User: What surface does this antibody Fv cover on its target, a SWIM-type domain-containing protein from an uncultured Caudovirales phage?

Target: MKDVTMGIEWRTVQLFLEVDGVCEVEIDADNNSKVRCTCKSFSTVARCKHVKHVKKSMSENGGNYSISIPENVDEEEAFAAMGDTKLFRDFIIKYGKVEVLD

Starting heavy and light chains: VH: QVQLQQPGTELVKPGASVKLSCKASGYTFTKYKIHWVKQRPGQGLEWIGHINPKDGETNYNEKFKRMATLTVDKSSSTAYMQLSSLTSEDSAVYYCARSTKELPTAMEYWGQGTSVTVSS VL: EIQMTQTTSSLSASLGDRVTISCRASQDISNNLNWYQQKPDGTVKLLIYYATSSLSGVPSRFSGSGSGTDYSLTISNLEQEDIATYFCQQWDGLPLTFGGGTKLEIK

Predicted structure:
């Protein structure tokens, strides 16, 4: 019998650069309180500095996360990305600001 | 369907060790963490630790670190917990539980528990 | 370590009632909280994770709420099968810790 745990639509909202690569913080498209990260610390103990940073930013911004995107982004590409989590992730990888945390 | 099979009871003498088994079926064993939880009558639930079956990496509750050892056997899809130097305070039901897909710290599927009795 | 407190250890209610079970953390746990149901036969199920998210197959009469240090599990339209002990569990820090449990009985 396979796992019956249903996937949640996760949106990549922030990239972080670490010594072992780039990790992604994701927020549940339907529930802003559900935040996760692809880094090893999160996959091991469900805690990391990246999620802490994003959650702090959200608490200071009315529960929302502001995504930094360059001004010259194609509007049709942005609109298409908002409708599909895979396209949204590709959009964030292409245009999103990569942060470095101490 | 996901199942975690545990033996129902273990009778152990004070000072001895016991190795409790948790046989997993119905899913890919190496993709999910296995947790161990102790329940004494009237004491609620205590988290002992968890193990990643892929590489054997463990995290222990410091309270249990000196007496509990978590291991896995990938070939039999079985997780083990060895408890050493047992006293009567270690008499309890011991559960194994598999994590959810989304969170390593949420325990989605539980075994039925092994009742360990430490008695002379 | 983070202490989880369920001050009501036992609760009696009638079929059809709405019941609320409370859980308090010793510090802000940022909705990093699960709820479990342990039936009298020892069977344990995860009901809620991330404080408010229900697992697939959990009856809609179960709902989680709260934030910060204060969290609740609400059961509406209480049914006979809801006789169980309910535990909260935080995952904001290690070790993972559980509340002491609230035993729900039907009058």
């Amino acid at each position: 019998m396979k796992d019956v745990t249903m996937g949640i639509e996760w949106r990549t909202v922030q990239l972080f650069l670490e010594v072992d690569g780039v990790c992604e913080v994701e927020i549940d498209a339907d529930n802003n309180s559900k935040v996760r990260c692809t880094c090893k610390s999160f996959s091991t103990v469900a805690r990391c500095k990246h999620v802490k940073h994003v959650k702090k930013s959200m608490s200071e911004n009315g529960g929302n996360y502001s995504i930094s995107i360059p001004e010259n982004v194609d509007e049709e590409e942005a609109f298409a990305a908002m409708g599909d989590t895979k396209l949204f992730r590709d959009f964030i990888i292409k245009y999103g600001k990569v942060e470095v945390l101490d | 369907q996901v199942q975690l099979q545990q033996p129902g009871t273990e009778l152990v003498k004070p000072g001895a060790s016991v190795k409790l088994s948790c046989k997993a079926s119905g899913y890919t064993f190496t993709k999910y963490k296995i947790h161990w939880v102790k329940q004494r009558p009237g004491q609620g639930l205590e988290w002992i630790g968890h193990i990643n079956p892929k590489d054997g990496e463990t995290n222990y509750n410091e309270k249990f670190k000196r007496m509990a050892t978590l291991t896995v056997d990938k070939s039999s899809s079985t997780a083990y917990m060895q408890l050493s130097s047992l006293t009567s305070e270690d008499s309890a039901v011991y559960y194994c539980a598999r994590s959810t897909k989304e969170l390593p710290t949420a325990m989605e599927y539980w075994g039925q528990g092994t009742s360990v009795t430490v008695s002379s | 370590e983070i202490q989880m407190t369920q001050t009501t250890s036992s609760l009696s209610a009638s079929l059809g009632d709405r019941v609320t079970i409370s859980c308090r953390a010793s510090q802000d746990i940022s909705n990093n909280l699960n709820w479990y149901q342990q039936k009298p036969d020892g069977t344990v199920k995860l009901l809620i994770y991330y404080a408010t998210s229900s697992l697939s197959g959990v009856p809609s009469r179960f709902s989680g709420s709260g934030s910060g240090t204060d969290y609740s599990l609400t059961i509406s339209n209480l049914e006979q099968e809801d006789i169980a002990t309910y535990f909260c569990q935080q995952w904001d820090g290690l070790p993972l810790t559980f509340g002491g449990g609230t035993k729900l009985e039907i009058k």

Model: It covers a patch running from Lys34 and Val35 through helical Lys40, Ser43, Thr44 and Val45 to Ala46 and Arg47 in a loop, plus Lys55 on another helix. Numbering is sequential along each chain. Binder residues are marked heavy or light, and all others are the target's. Every structure and binding effect here is inferred by computation, not measured.

User: Would heavy P104H/light N32E likely compromise the binder's hold?

Model: Yes, severely, according to the prediction. Heavy Pro104 in CDR-H3 rests against Ser43, Thr44 and Ala46, while light Asn32 in CDR-L1 hydrogen-bonds to Lys55. The variant cannot be placed reliably, and either replacement could be responsible.

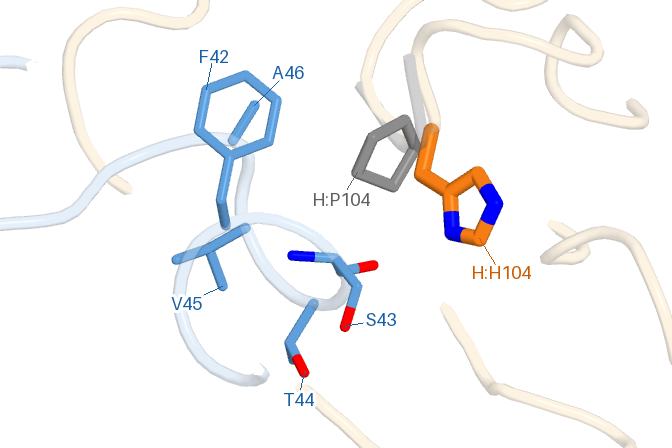
Heavy P104H laid onto the earlier pose near Ser43, Thr44 and Ala46, with the old side chain gray, the new one orange and target residues blue. Each close-up shows one of several predicted models, with close polar atoms joined by dashes; the text counts only contacts that most of the models share.

User: Any binding penalty from light D92L?

Model: Yes, a large predicted penalty, with no dependable pose. Light Asp92 in CDR-L3 makes a backbone hydrogen bond to Arg47. Leucine keeps the backbone, so the loss may come from removing a negative charge beside a basic surface.

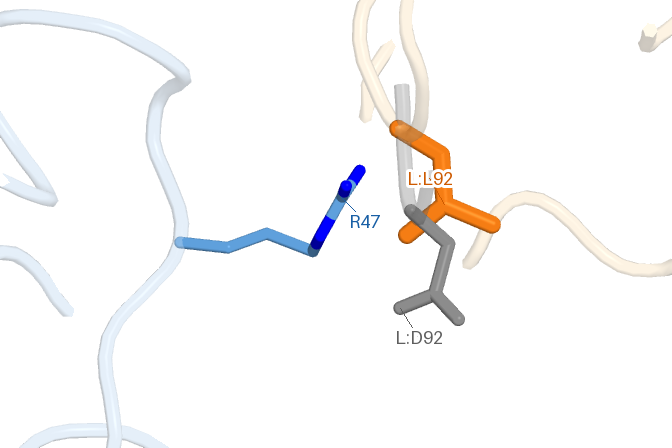
Light D92L beside the target's Arg47.

User: So if I introduce light Y50Q, does binding go down?

Model: Yes, predicted binding drops sharply, and no clear pose emerges. Light Tyr50 in CDR-L2 lies against Lys34 and hydrogen-bonds to the Val35 backbone. Glutamine can form hydrogen bonds too, so the broad aromatic face is probably what it lacks.

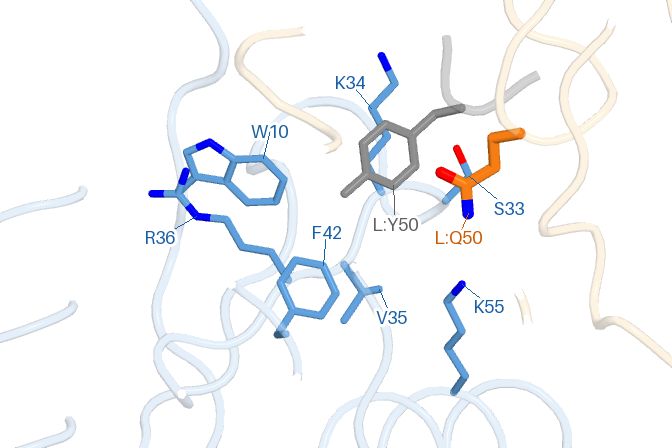
Light Y50Q near the target's Lys34 and Val35.

User: Does light Y50K/L94Y strengthen the hold?

Model: No, modelled binding gets far weaker, and the pose is unresolved. Lysine removes the same ring and brings positive charge near Lys34, while tyrosine may crowd Val45, which light Leu94 touches. Their effects cannot be separated.

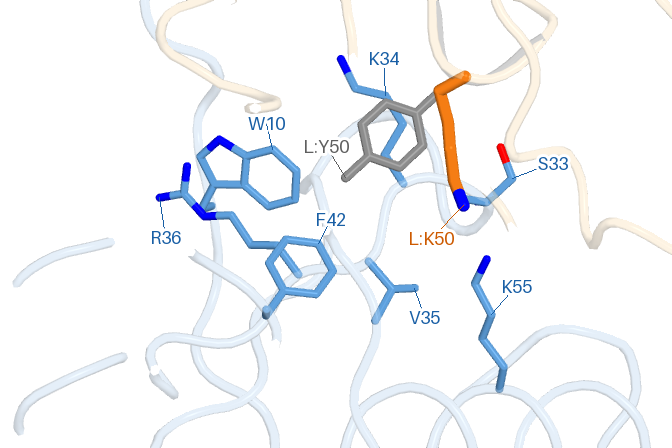
Light Y50K laid onto the earlier pose near Lys34, Val35 and Arg36.

User: Is light G93D something I'd regret ordering, binding-wise?

Model: No, it is predicted to improve binding. Light Gly93 in CDR-L3 only grazes Arg47, whereas aspartate forms a salt bridge with it, a natural pairing of opposite charges. This becomes the running best.

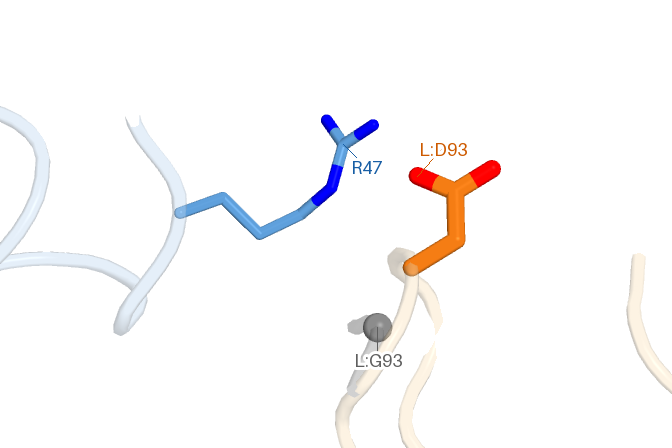
Light G93D beside the target's Arg47.

User: Would heavy E57Q/light S30I likely compromise the hold?

Model: Yes, the computed hold is far poorer, with no trustworthy pose. Glutamine removes the charge behind the salt bridge from heavy Glu57, in CDR-H2, to Lys40. Isoleucine adds branched bulk where light Ser30 makes a backbone hydrogen bond to Lys55. Either could matter.

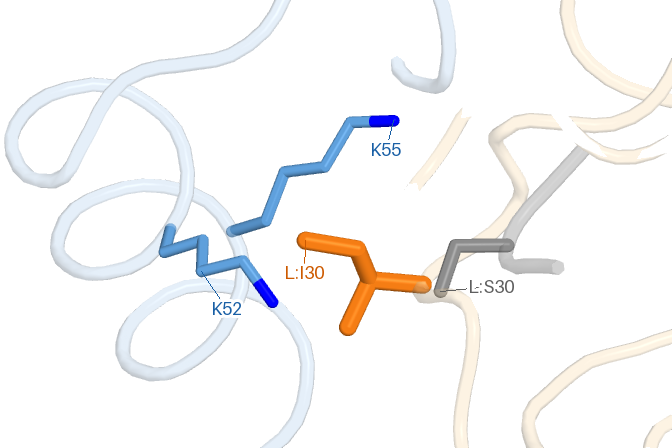
Light S30I near the target's Lys52 and Lys55.

User: Any binding penalty from light D93S?

Model: Yes, a penalty is predicted. The salt bridge disappears, and serine hardly reaches Arg47, much like the original glycine. A small polar group seems no substitute for the charge, so light Asp93 stays.

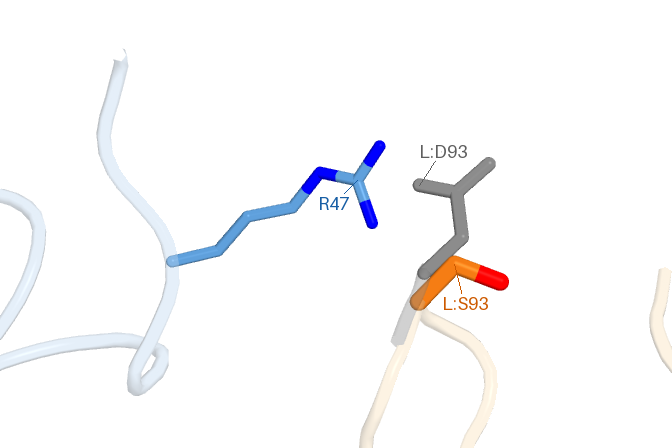
Light D93S beside the target's Arg47.

User: If I introduce heavy T105V/light S30W, does binding go down?

Model: No, predicted binding goes up, and both join the running best. Heavy Val105 keeps threonine's contacts with Val45 and Ala46, offering those nonpolar residues a methyl in place of a hydroxyl. Light Trp30 retains the backbone bond to Lys55 and adds packing against Lys55 and Ser59, though heavy Pro104 loses touch with Val45. Either replacement could supply the gain.

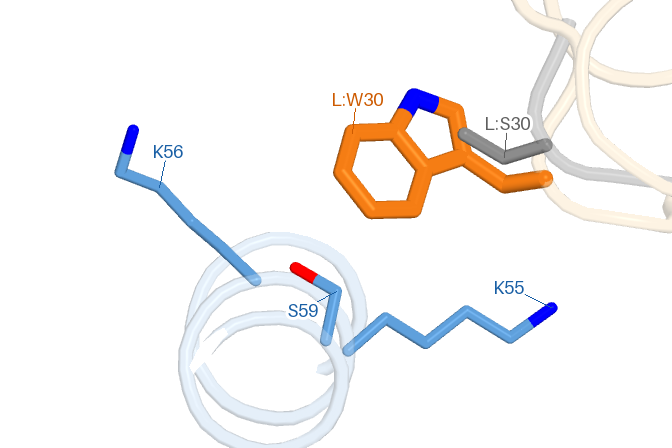
Light S30W near the target's Lys55, Lys56 and Ser59.

User: Does light Y50W/W91V strengthen the hold?

Model: No, it is expected to become much weaker, and no pose is credible. One replacement enlarges the ring beside Lys34 and removes its hydroxyl. The other shrinks light Trp91 in CDR-L3, possibly leaving a gap over Ala46. The pair cannot tell us how either behaves alone.

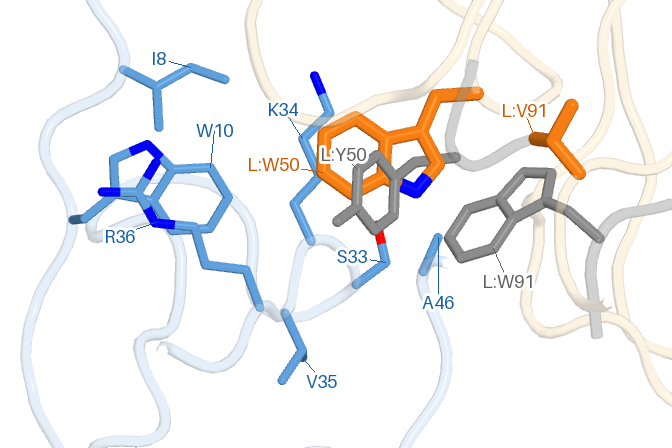
Light Y50W/W91V near the target's Lys34, Val35 and Ala46.

User: Would I regret ordering heavy P104N?

Model: Probably, as predicted binding is far worse, without a settled pose. Both variants lacking heavy Pro104 fare badly, which suggests that its compact ring fits against Ser43, Thr44 and Ala46, or that its rigidity shapes CDR-H3.

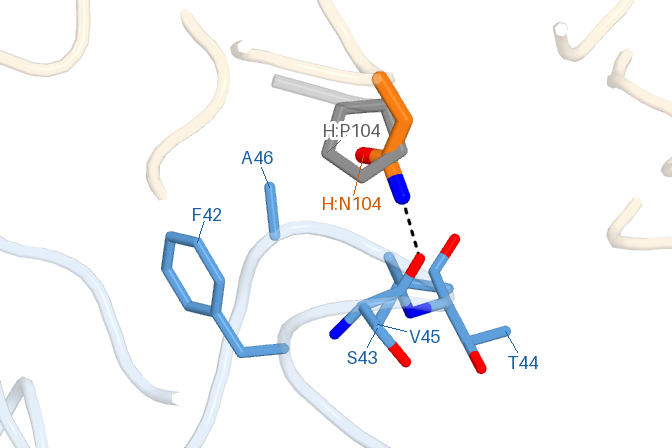
Heavy P104N near the target's Ser43, Thr44 and Ala46.

User: Would light N32H/S56G likely compromise the hold?

Model: Yes, the modelled hold weakens. Histidine preserves the hydrogen bond to Lys55, and light position 56 in CDR-L2 has no lasting target contact either way. Light Tyr50 even gains a hydrogen bond to Lys55, and light Thr52 one to Lys34, so the contacts don't explain the decline.

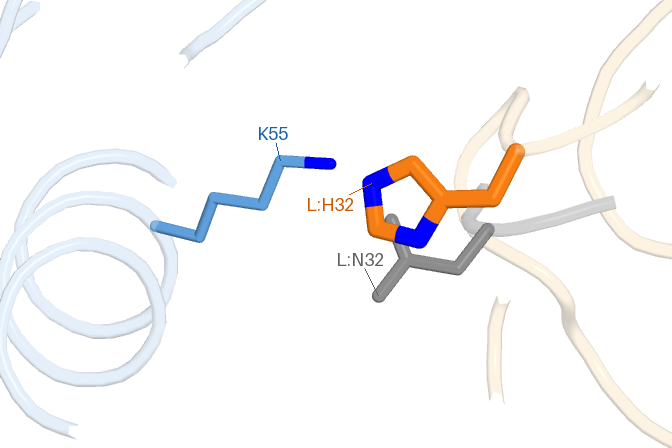
Light N32H beside the target's Lys55.

User: Any binding penalty from light N31F?

Model: None; it's a predicted bonus, and the new running best. Light Asn31 in CDR-L1 merely brushes Ser33, while phenylalanine packs against it. Light Tyr50 and light Ser53 now reach Ile8, and light Thr52 hydrogen-bonds to Lys34. These gains apparently outweigh losing the hydrogen bonds from light Trp30 and light Asn32 to Lys55.

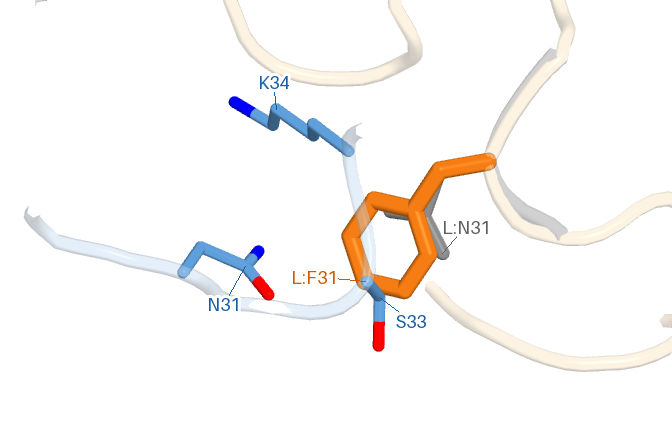
Light N31F near the target's Ser33 and Lys34, with the old binder laid onto the new pose.

User: So with heavy L103Y/light F31L, does binding go down?

Model: Yes, it drops steeply in the prediction. Heavy Leu103 scarcely meets Ala46, whereas tyrosine reaches Trp10 and Phe42. Light Leu31 still touches Ser33, and light Asn32 regains its bond to Lys55. However, light Tyr50 loses Ile8 and Trp10, and light Ser53 loses Ile8. The new tyrosine may displace CDR-L2, or the smaller leucine may support it less well.

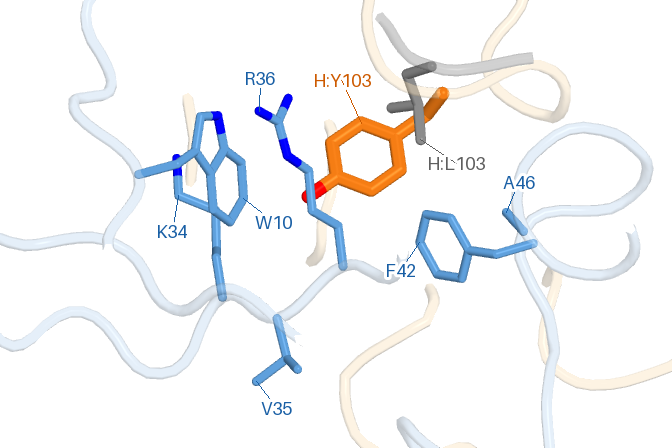
Heavy L103Y near the target's Trp10, Phe42 and Ala46.

User: Does heavy V105F strengthen the hold?

Model: No, computed binding stays roughly where it was, so valine remains. Phenylalanine extends the packing from Val45 and Ala46 to Ser43 and Thr44, light Trp91 gains Phe42, and light Asp92 forms a salt bridge with Arg47. But heavy Lys33 and heavy Pro104 lose Thr44, and light Tyr50 swaps its hydrogen bond with Val35 for one with Lys34. The gains and losses seem to cancel.

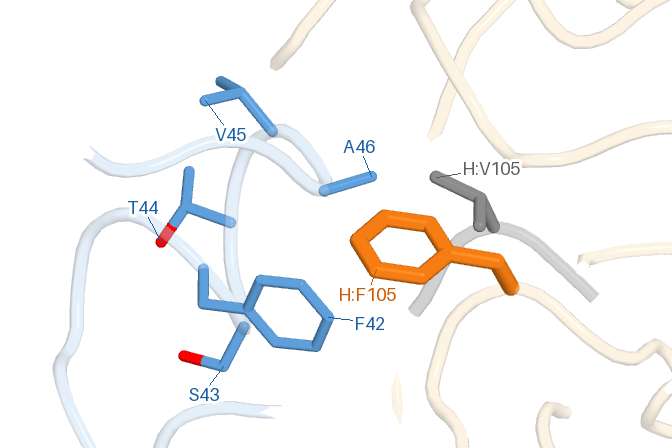
Heavy V105F near the target's Ser43, Thr44, Val45 and Ala46.

User: Is light W30M/D93A something I'd regret ordering?

Model: Probably; modelled binding is much worse, and the placement is uncertain. Methionine removes the ring now lying against Lys55 and Met58, and alanine cannot form the Arg47 salt bridge. The serine round suggests that losing this charge accounts for part of the damage.

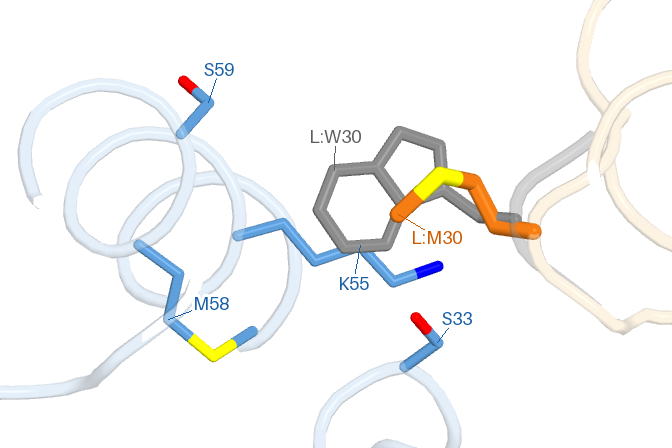
Light W30M near the target's Lys55 and Met58.

User: Would heavy K33F/light Y50W likely compromise the hold?

Model: Unlikely; it is predicted to tighten, and both enter the running best. In CDR-H1, heavy Phe33 keeps lysine's packing on Thr44 and gives up its hydrogen bond to the Ser43 backbone, while removing a positive charge near a basic target. Light Trp50 keeps Trp10 and Lys34, adds Arg36 and Phe42, and trades the Val35 hydrogen bond for a backbone bond with Lys34. It loses Ile8, as does light Ser53.

The larger ring plausibly suits these aromatic and long basic side chains, though neither replacement is isolated. Since tryptophan fits here, the earlier light Y50W/W91V loss points toward light W91V, albeit in a different background.

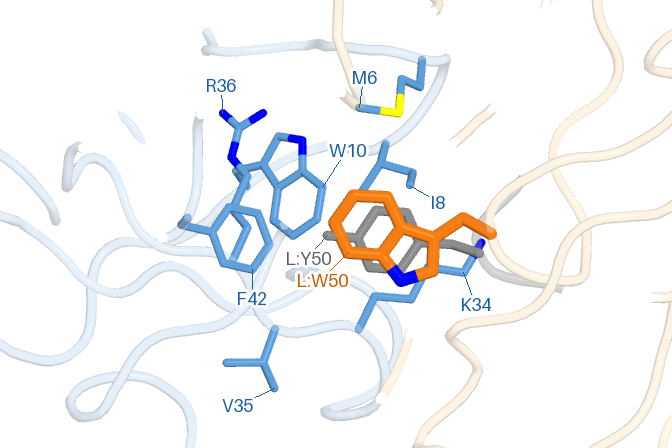
Light Y50W near the target's Trp10, Lys34, Arg36 and Phe42.

User: Any binding penalty from heavy D55T?

Model: None predicted, and no bonus either, so aspartate stays. Heavy Asp55 in CDR-H2 only skims Lys40, and threonine makes no persistent contact. Light Trp50 loses its backbone bond to Lys34 at no evident cost. An acid this peripheral seems to contribute little.

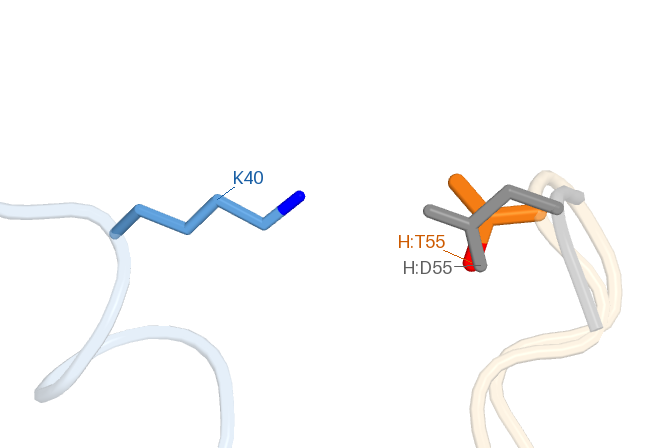
Heavy D55T near the target's Lys40.

User: If I introduce heavy E102I/light W30M, does binding go down?

Model: Yes, predicted binding drops. Heavy Glu102 in CDR-H3 lies against Thr5 and Met6, whereas isoleucine only brushes Arg36. Methionine exchanges light Trp30's packing on Lys55 and Met58 for glancing contact with Ser33 and Lys55. Light Trp50 picks up Val35 but loses Arg36, Phe42 and its Lys34 hydrogen bond. Thinner packing probably explains the decline, but either replacement could cause it.

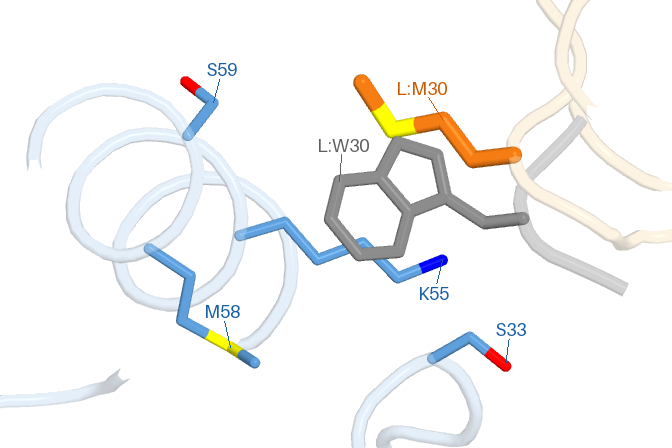
Light W30M near the target's Ser33, Lys55 and Met58.

User: Which design comes out best overall?

Model: The one carrying heavy K33F/T105V and light S30W/N31F/Y50W/G93D. It is predicted to bind far better than the start, although the modelled interface is only moderately certain.

Final heavy and light chains: VH: QVQLQQPGTELVKPGASVKLSCKASGYTFTKYFIHWVKQRPGQGLEWIGHINPKDGETNYNEKFKRMATLTVDKSSSTAYMQLSSLTSEDSAVYYCARSTKELPVAMEYWGQGTSVTVSS VL: EIQMTQTTSSLSASLGDRVTISCRASQDIWFNLNWYQQKPDGTVKLLIYWATSSLSGVPSRFSGSGSGTDYSLTISNLEQEDIATYFCQQWDDLPLTFGGGTKLEIK

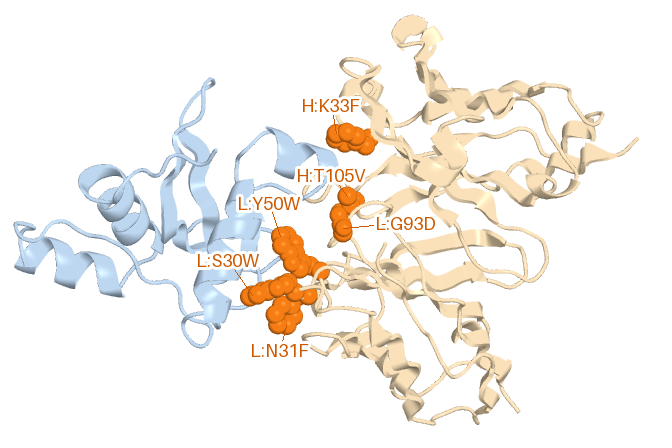
The whole final complex, with the target pale blue, the binder pale orange and side chains that differ from the start as orange spheres.

User: What does this target want from a binder?

Model: The predictions favor acids that directly meet its basic residues: light Asp93 at Arg47, light Asp92 between Arg47 and Lys55, and probably heavy Glu57 at Lys40.

They also favor aromatic rings, with light Phe31 on Ser33 and Lys34, light Trp50 across Trp10, Lys34, Arg36 and Phe42, light Trp30 on Lys55 and Met58, light Trp91 on Ala46, and heavy Phe33 on Thr44. Of these, only light Phe31 has support from a single replacement, though light position 50 appears to need a ring.

Along Ser43 to Ala46, they favor heavy Pro104 and a nonpolar side chain at heavy position 105, where extra bulk brings no net gain, with light Leu94 alongside on Val45. They argue against replacing that proline, neutralizing light Asp92 or Asp93, or putting a flexible polar side chain at light position 50. They also caution against adding contacts that cost the neighboring residues theirs.